# Sigma factor and a nanobody: reading the interface

Target, a Staphylococcus sigma factor: MLQRTNHQEPTPVSKSTWQDIHFLIDLLEKLQPHILKCLNHFSIHPDDKEDLQQEIFFKLFKALRQFDFSKEIPLAHYVNRTIKNAKNDYIRKKLADLRRQRLLENEMLISVQMLRQARQTDEIILKKKH

Starting nanobody, numbered sequentially: QVQLVESGGGLVQAGGSLRLSCAASESISSFLGIGWFRQAPGPEREFVATIYWRGGRTYYRNSVKGRFTISRDNAKNTVYLQMNNMKPEDTAVYYCAALTLDSDNLTLRYSYWGQGTQVTVSS

Backbone model:
Amino acid sequence: MLQRTNHQEPTPVSKSTWQDIHFLIDLLEKLQPHILKCLNHFSIHPDDKEDLQQEIFFKLFKALRQFDFSKEIPLAHYVNRTIKNAKNDYIRKKLADLRRQRLLENEMLISVQMLRQARQTDEIILKKKH
Amino acid sequence: QVQLVESGGGLVQAGGSLRLSCAASESISSFLGIGWFRQAPGPEREFVATIYWRGGRTYYRNSVKGRFTISRDNAKNTVYLQMNNMKPEDTAVYYCAALTLDSDNLTLRYSYWGQGTQVTVSS
Repeated sequence: MLQRTNHQEPTPVSKSTWQDIHFLIDLLEKLQPHILKCLNHFSIHPDDKEDLQQEIFFKLFKALRQFDFSKEIPLAHYVNRTIKNAKNDYIRKKLADLRRQRLLENEMLISVQMLRQARQTDEIILKKKH
Repeated sequence: QVQLVESGGGLVQAGGSLRLSCAASESISSFLGIGWFRQAPGPEREFVATIYWRGGRTYYRNSVKGRFTISRDNAKNTVYLQMNNMKPEDTAVYYCAALTLDSDNLTLRYSYWGQGTQVTVSS
């Protein structure tokens, strides 16, 4: 019985199968443990982890409202690709932030060196006047 | 384990009414929805109606729309199928089934099924 193929009569449409926002929210809530599991091996700040979970939630919400849920639907490809793309986007953002932080640190170091050189120049000028 | 138990089947004359019940061993909130399916002698089980948990939206096979009504009683963990103006073509074993997200392969499917209840409509 549980092995029987369920041959639902095709609903005539998926003309915007997401008029049922409540179903999508329920489905997305049931997907959250999988999403969290996929994020657990990912070295990330705890605050960023929640943000990434939320981003994945909204991306899946947009993507899943186009599916026809009157049928049995394998979601793994779409869910896992969404998670992978969000992880990759996060990594790119963090590398860009780190690059920017290093540039700012280098600018600060250069500024300190310029101030030191200016003080040395002033000291040389003072010595020449004695 | 999740168990679904149908009841209320029987013999009815054409034009008559029956009410099927599907009692769940867990809160209905555990599922994305509960649906009714039927299988007549023949090759295929066919969808009849479903009610989704969040929001309570219902969907019906076209041939039963206007005659059948699916409803639920959350306190009793029970879903009902009220079948009115029954026709001989409604004769089938009726099954309730719970719609879930199968975590092993992330697939929406009707994962838990009752044993079925016979409905016979005499002409």

The site spans a helical stretch of the target from S16 to H34, a loop from F67 to P74, and a helix beginning at L75. All structures and binding effects here come from evaluating computer-generated interfaces, not from experiments. The starting nanobody is the first running best.

## 1. L32->K/L106->Y

Binder L32 in CDR1 rests on target F23, D26, L27 and K30, while CDR3's L106 meets target H34, A76 and V79. What follows from replacing both?

The mutant is predicted to weaken binding greatly and has no reliable pose. Charge and extra bulk may fit these largely nonpolar patches poorly.

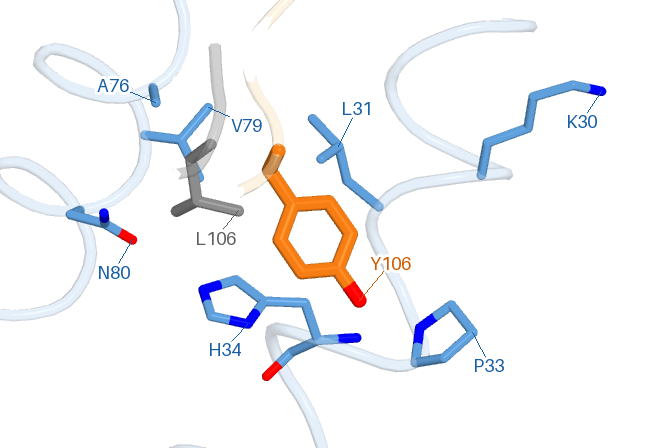
L106->Y near target H34, A76 and V79, with the old side chain gray, the new orange and the target blue. The close-ups each come from a single predicted structure, whose polar contacts are dashed; a bond that most other predictions lack is treated as absent in the text.

## 2. N105->S/L106->I/L108->R

In CDR3, N105 grazes target A76, L106 lies against H34, A76 and V79, and L108 contacts L27, F69 and L75. How does this combination fare?

It is predicted to destabilize the complex severely, leaving the pose uncertain. Arginine among hydrophobic residues is a plausible cause, though isoleucine's branching could also matter.

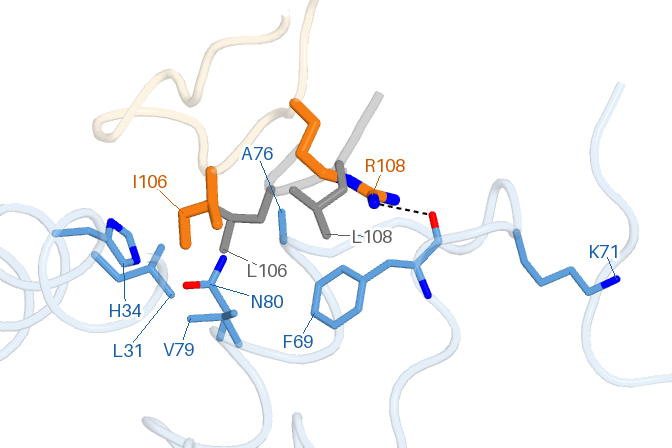
L106->I/L108->R with target H34, F69 and V79.

## 3. S29->Y/L101->G

CDR1's S29 brushes target K30, and CDR3's L101 covers target L27, K30 and L31. What happens when one grows and the other shrinks?

Affinity is expected to fall sharply, and no dependable pose emerges. Glycine probably leaves a hydrophobic patch uncovered, though the tyrosine may contribute.

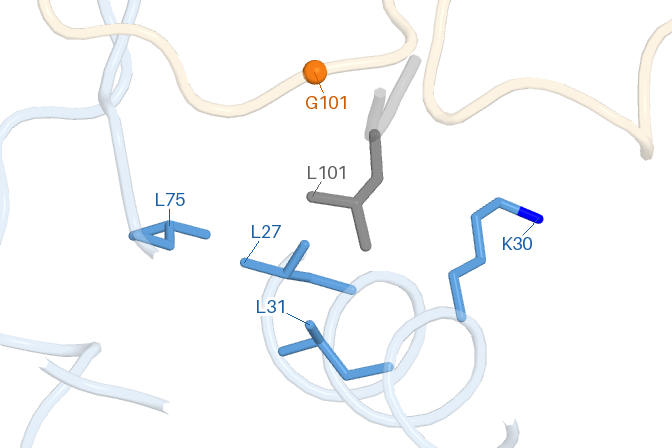
L101->G beside target L27, K30 and L31.

## 4. N105->D/L108->I

Binder N105 lightly touches target A76. Binder L108 contacts target L27, F69 and L75 and forms a backbone hydrogen bond with I73. What do similarly sized replacements do?

They are expected to enhance affinity, making this the running best. Binder D105 stays peripheral, while I108 keeps target L27, L75 and the backbone bond but loses F69. The contacts do not explain the gain, although isoleucine may favor the extended backbone.

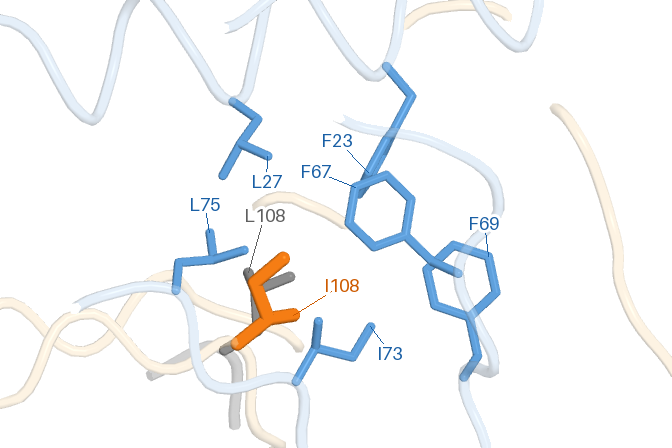
L108->I among target L27, F69, I73 and L75.

## 5. L32->E/L106->D

Binder L32 and L106 have target K30 and H34, respectively, among their neighbors. How do acids fare here?

Binding is predicted to weaken drastically, with no trustworthy pose. Any attraction to those neighbors probably cannot repay burying charge against target F23, L27 and V79.

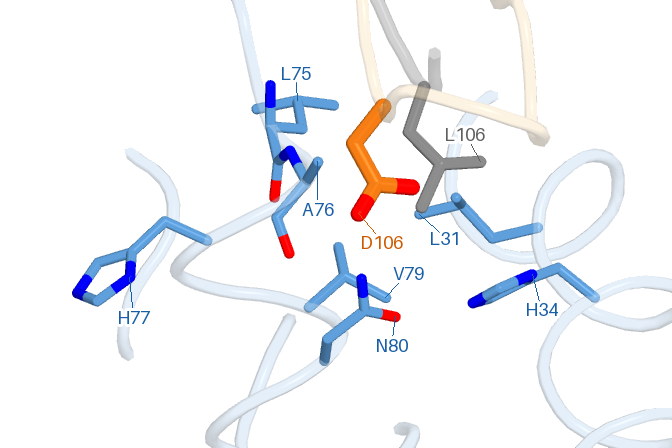
L106->D near target H34, A76 and V79.

## 6. L32->N/Y52->A/R109->D

Binder L32 and CDR2's Y52 both contact target F23, and CDR3's R109 forms a salt bridge with target E72. What is the combined effect?

The complex is predicted to be far less stable, and its pose is unresolved. Lost hydrophobic contact and repulsion from E72 are both plausible, but cannot be separated.

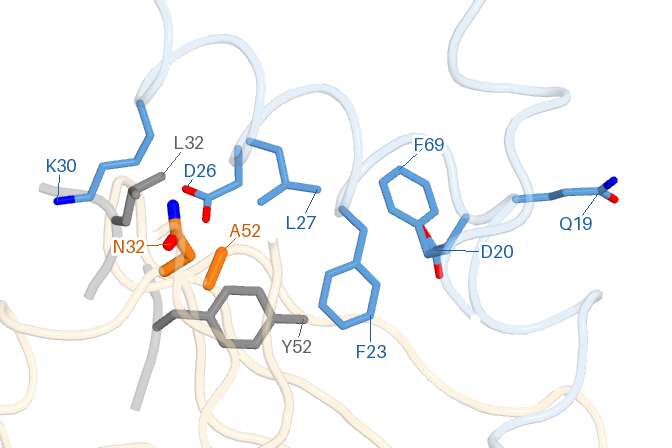
L32->N/Y52->A around target F23, D26 and L27.

## 7. R57->K/D105->R

CDR2's R57 now skims target T17, Q19 and D20, and binder D105 grazes A76. Does swapping one base and reversing a charge matter?

Predicted affinity is essentially unchanged, so mutant 4 remains the running best. The pose shifts, with K57 just reaching target D20 and R105 just reaching A76. Position 105 seems indifferent to charge, hinting that I108 supplied the earlier gain.

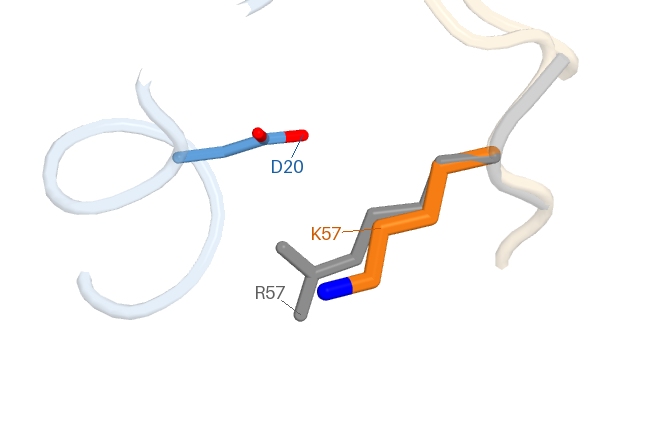
R57->K beside target D20.

## 8. R54->S/Y110->V

CDR2's R54 lies along target H22, I25 and D26 and pairs with E29, whereas CDR3's Y110 has no persistent target contact. What do smaller residues bring?

The pair is expected to reduce affinity substantially. Binder S54 touches target D26 and hydrogen-bonds to the H22 backbone, while V110 makes no lasting contact. The nanobody shifts, gaining contacts at target F69, S70 and L75, but its L32 leaves D26 and L27. Either mutation could be responsible; Y110 might support CDR3's shape.

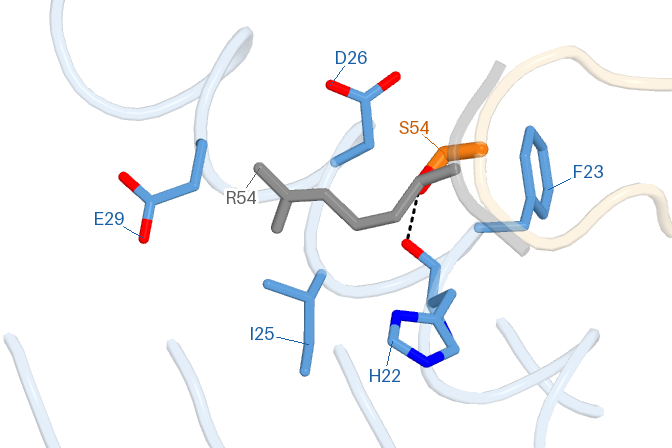
R54->S near target H22, D26 and E29.

## 9. L32->E/L99->W/I108->V

Binder L32 sits on the target's F23 helix, CDR3's L99 now has no regular contact, and I108 meets target L27 and L75. How does this trio behave?

It is predicted to weaken binding severely, without a credible pose. Glutamate at 32, shared with mutant 5, is a suspect, though tryptophan may crowd the interface and valine underfill it.

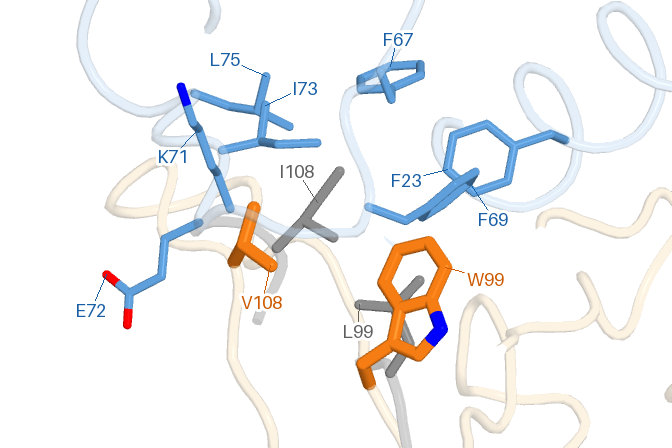
I108->V/L99->W with target F23, F69 and L75.

## 10. W53->K/L106->N

CDR2's W53 only brushes target D26, while binder L106 nestles against H34, A76 and V79. What do polar replacements do?

A large loss of affinity is expected, and the pose is undetermined. Position 106 is the likelier cause, since asparagine approximates leucine's shape without its hydrophobicity.

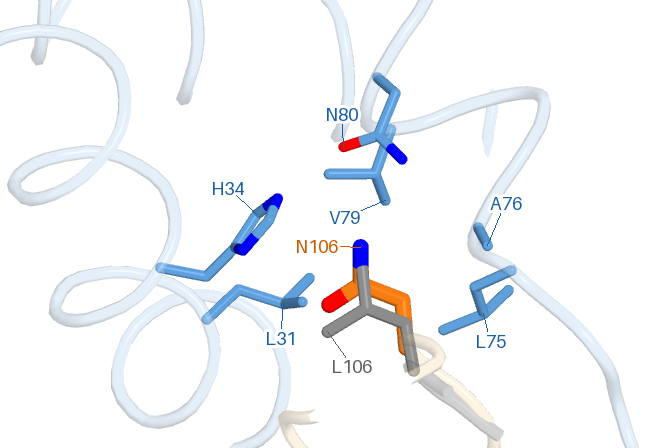
L106->N near target H34, A76 and V79.

## 11. W53->Y/R57->Y

Binder W53 grazes target D26, and R57 grazes T17, Q19 and D20. How do two tyrosines compare?

They are predicted to destabilize the complex, and mutant 4 stays the running best. In a shifted pose, Y53 still brushes target D26 and Y57 rests on Q19. These contacts offer no clear explanation.

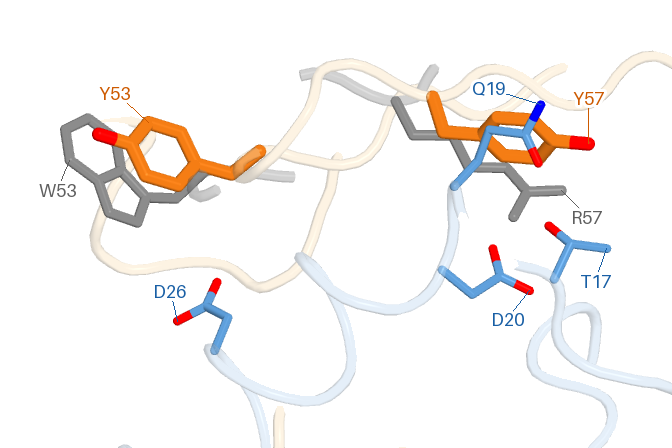
R57->Y/W53->Y with target Q19, D20 and D26.

## 12. Y52->E/W53->L

Binder Y52 leans on target F23, and W53 just reaches D26. What happens without these two rings?

The mutant is predicted to strengthen binding and becomes the running best. Binder E52 contacts target F23 and F69, despite lying near the like-charged D20, and L53 has no lasting contact. Binder S29 loses a backbone hydrogen bond to target K30, but framework F47 gains F69 and S70, and T50 gains F69. Less bulk may let the target loop approach.

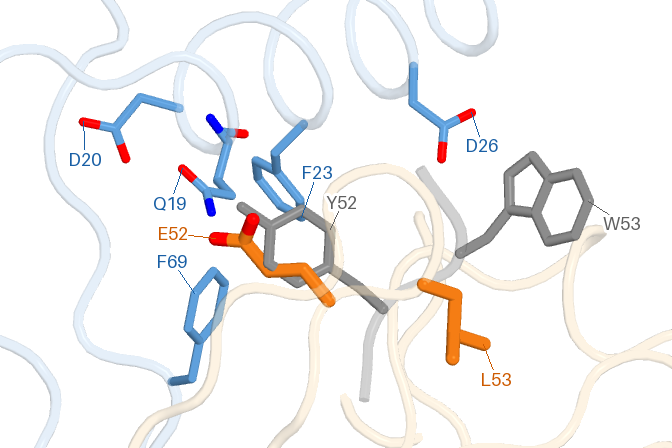
Y52->E/W53->L around target D20, F23 and F69.

## 13. E52->A/L53->I/S103->L

Binder E52 touches target F23 and F69 near D20, while L53 and CDR3's S103 lack steady contacts. What follows from making all three nonpolar?

Affinity is expected to rise, giving a new running best. Binder A52 retains target F23, I53 stays clear, and L103 brushes K30 and H34. Binder G56 gains a backbone hydrogen bond to target Q19, while R54 loses a salt bridge to D26. Relieving repulsion from D20 may help. Alanine's presence here suggests that mutant 6 suffered from its other mutations.

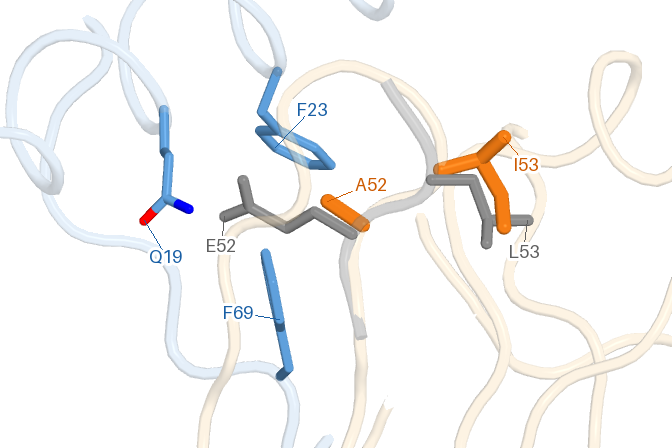
E52->A/L53->I near target Q19, F23 and F69.

## 14. Y59->E/L106->G

CDR2's Y59 lies against target D68 and F69, hydrogen-bonding to D68. Binder L106 contacts H34, A76 and V79 and bonds to the L75 backbone. What does replacing them do?

It is predicted to destabilize the complex greatly. The pose changes: E59 hydrogen-bonds to target S14, S16 and T17, G106 only skims L75 and A76, and binder F47, T50 and A52 lose contacts. Repulsion from D68 and the missing leucine may together dislodge the nanobody.

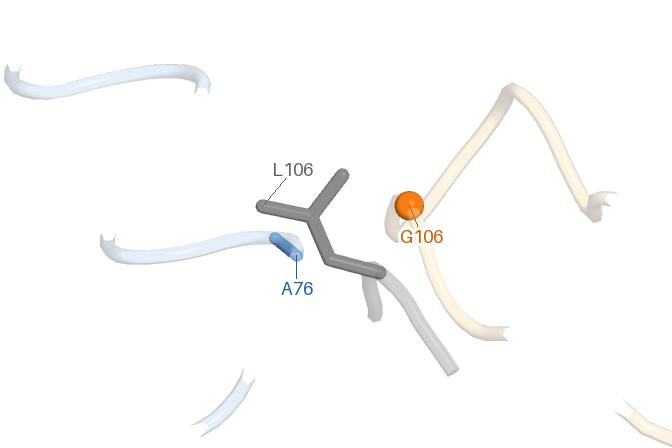
L106->G beside target A76.

## 15. R54->G/R57->S

Binder R54 pairs with target E29 and touches H22 and D26, while R57 now pairs with D20 and touches Q19. How much do these arginines matter?

Binding is predicted to stay about the same, and mutant 13 remains the running best. Binder G54 and S57 make only glancing contacts, and S30 gains a backbone hydrogen bond to target K30. The salt bridges may be too exposed to add much, which points toward Y110->V in mutant 8, albeit in a different background.

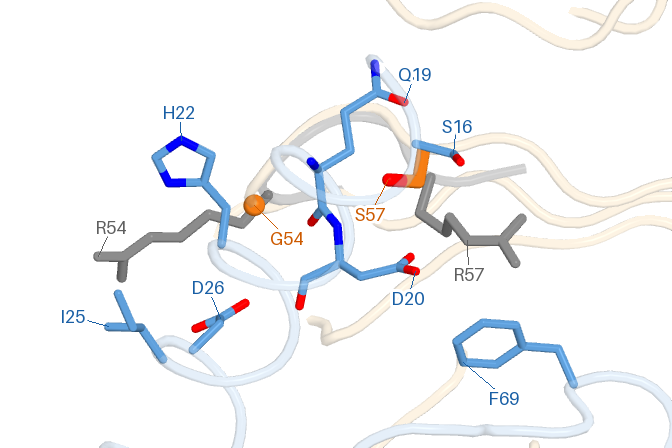
R54->G/R57->S with target D20, H22 and D26.

## 16. R54->E/L103->V

Binder R54 sits by target H22, D26 and E29, and L103 grazes K30 and H34. What do a charge reversal and a shorter side chain do?

Little change in affinity is expected, so the running best stands. Binder E54 touches target D26 despite their like charges, and V103 loses contact. Both positions appear tolerant, perhaps because water can reach them.

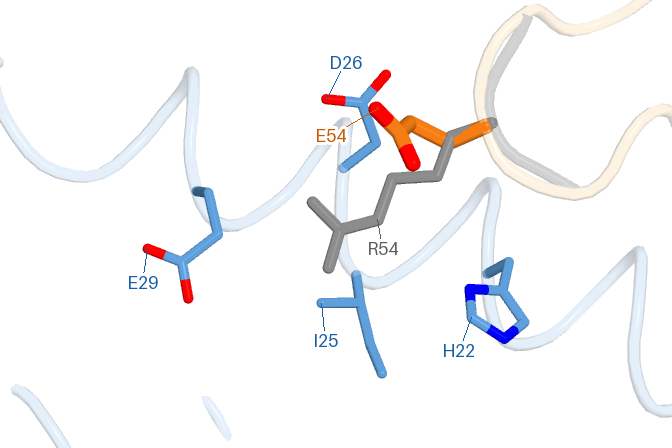
R54->E near target H22, D26 and E29.

## The resulting design

Mutant 13 is the overall best, carrying Y52->A/W53->I/S103->L/N105->D/L108->I. Its interface is modelled with confidence, and it is predicted to bind much more strongly than the starting nanobody.

Final sequence: QVQLVESGGGLVQAGGSLRLSCAASESISSFLGIGWFRQAPGPEREFVATIAIRGGRTYYRNSVKGRFTISRDNAKNTVYLQMNNMKPEDTAVYYCAALTLDLDDLTIRYSYWGQGTQVTVSS

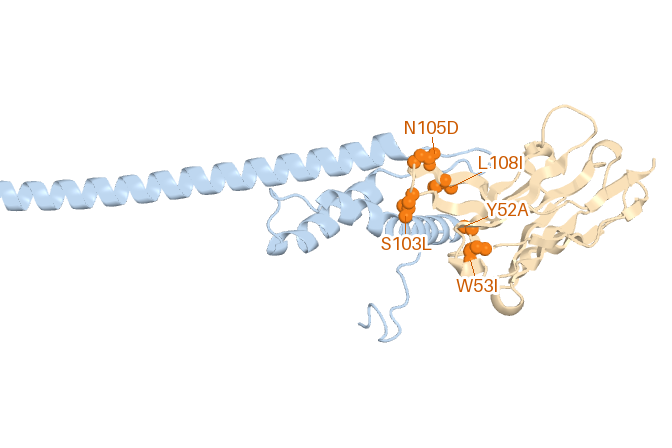
The final complex, with the target pale blue, the binder pale orange and side chains that differ from the start as orange spheres.

## What this target wants

The predictions favor a hydrophobic core: binder L32 on target F23 and L27, L101 on L27 and L31, L106 on H34, A76 and V79, and I108 on L27, F67, I73 and L75. Binder residues 106 and 108 also make backbone hydrogen bonds to target L75 and I73. Mutations always came in groups, so individual roles are inferred.

In CDR2, the predictions favor a small residue at 52 and an aliphatic one at 53, with F47, T50 and Y59 against target F69. They also support keeping binder R109 opposite target E72, and Y110, which finally hydrogen-bonds to the F69 backbone. Binder positions 54, 57, 103 and 105 look more permissive, although the Y53/Y57 pair is disfavored. Above all, the predictions argue against charged, polar or glycine replacements in the core, and against an acid facing target D68.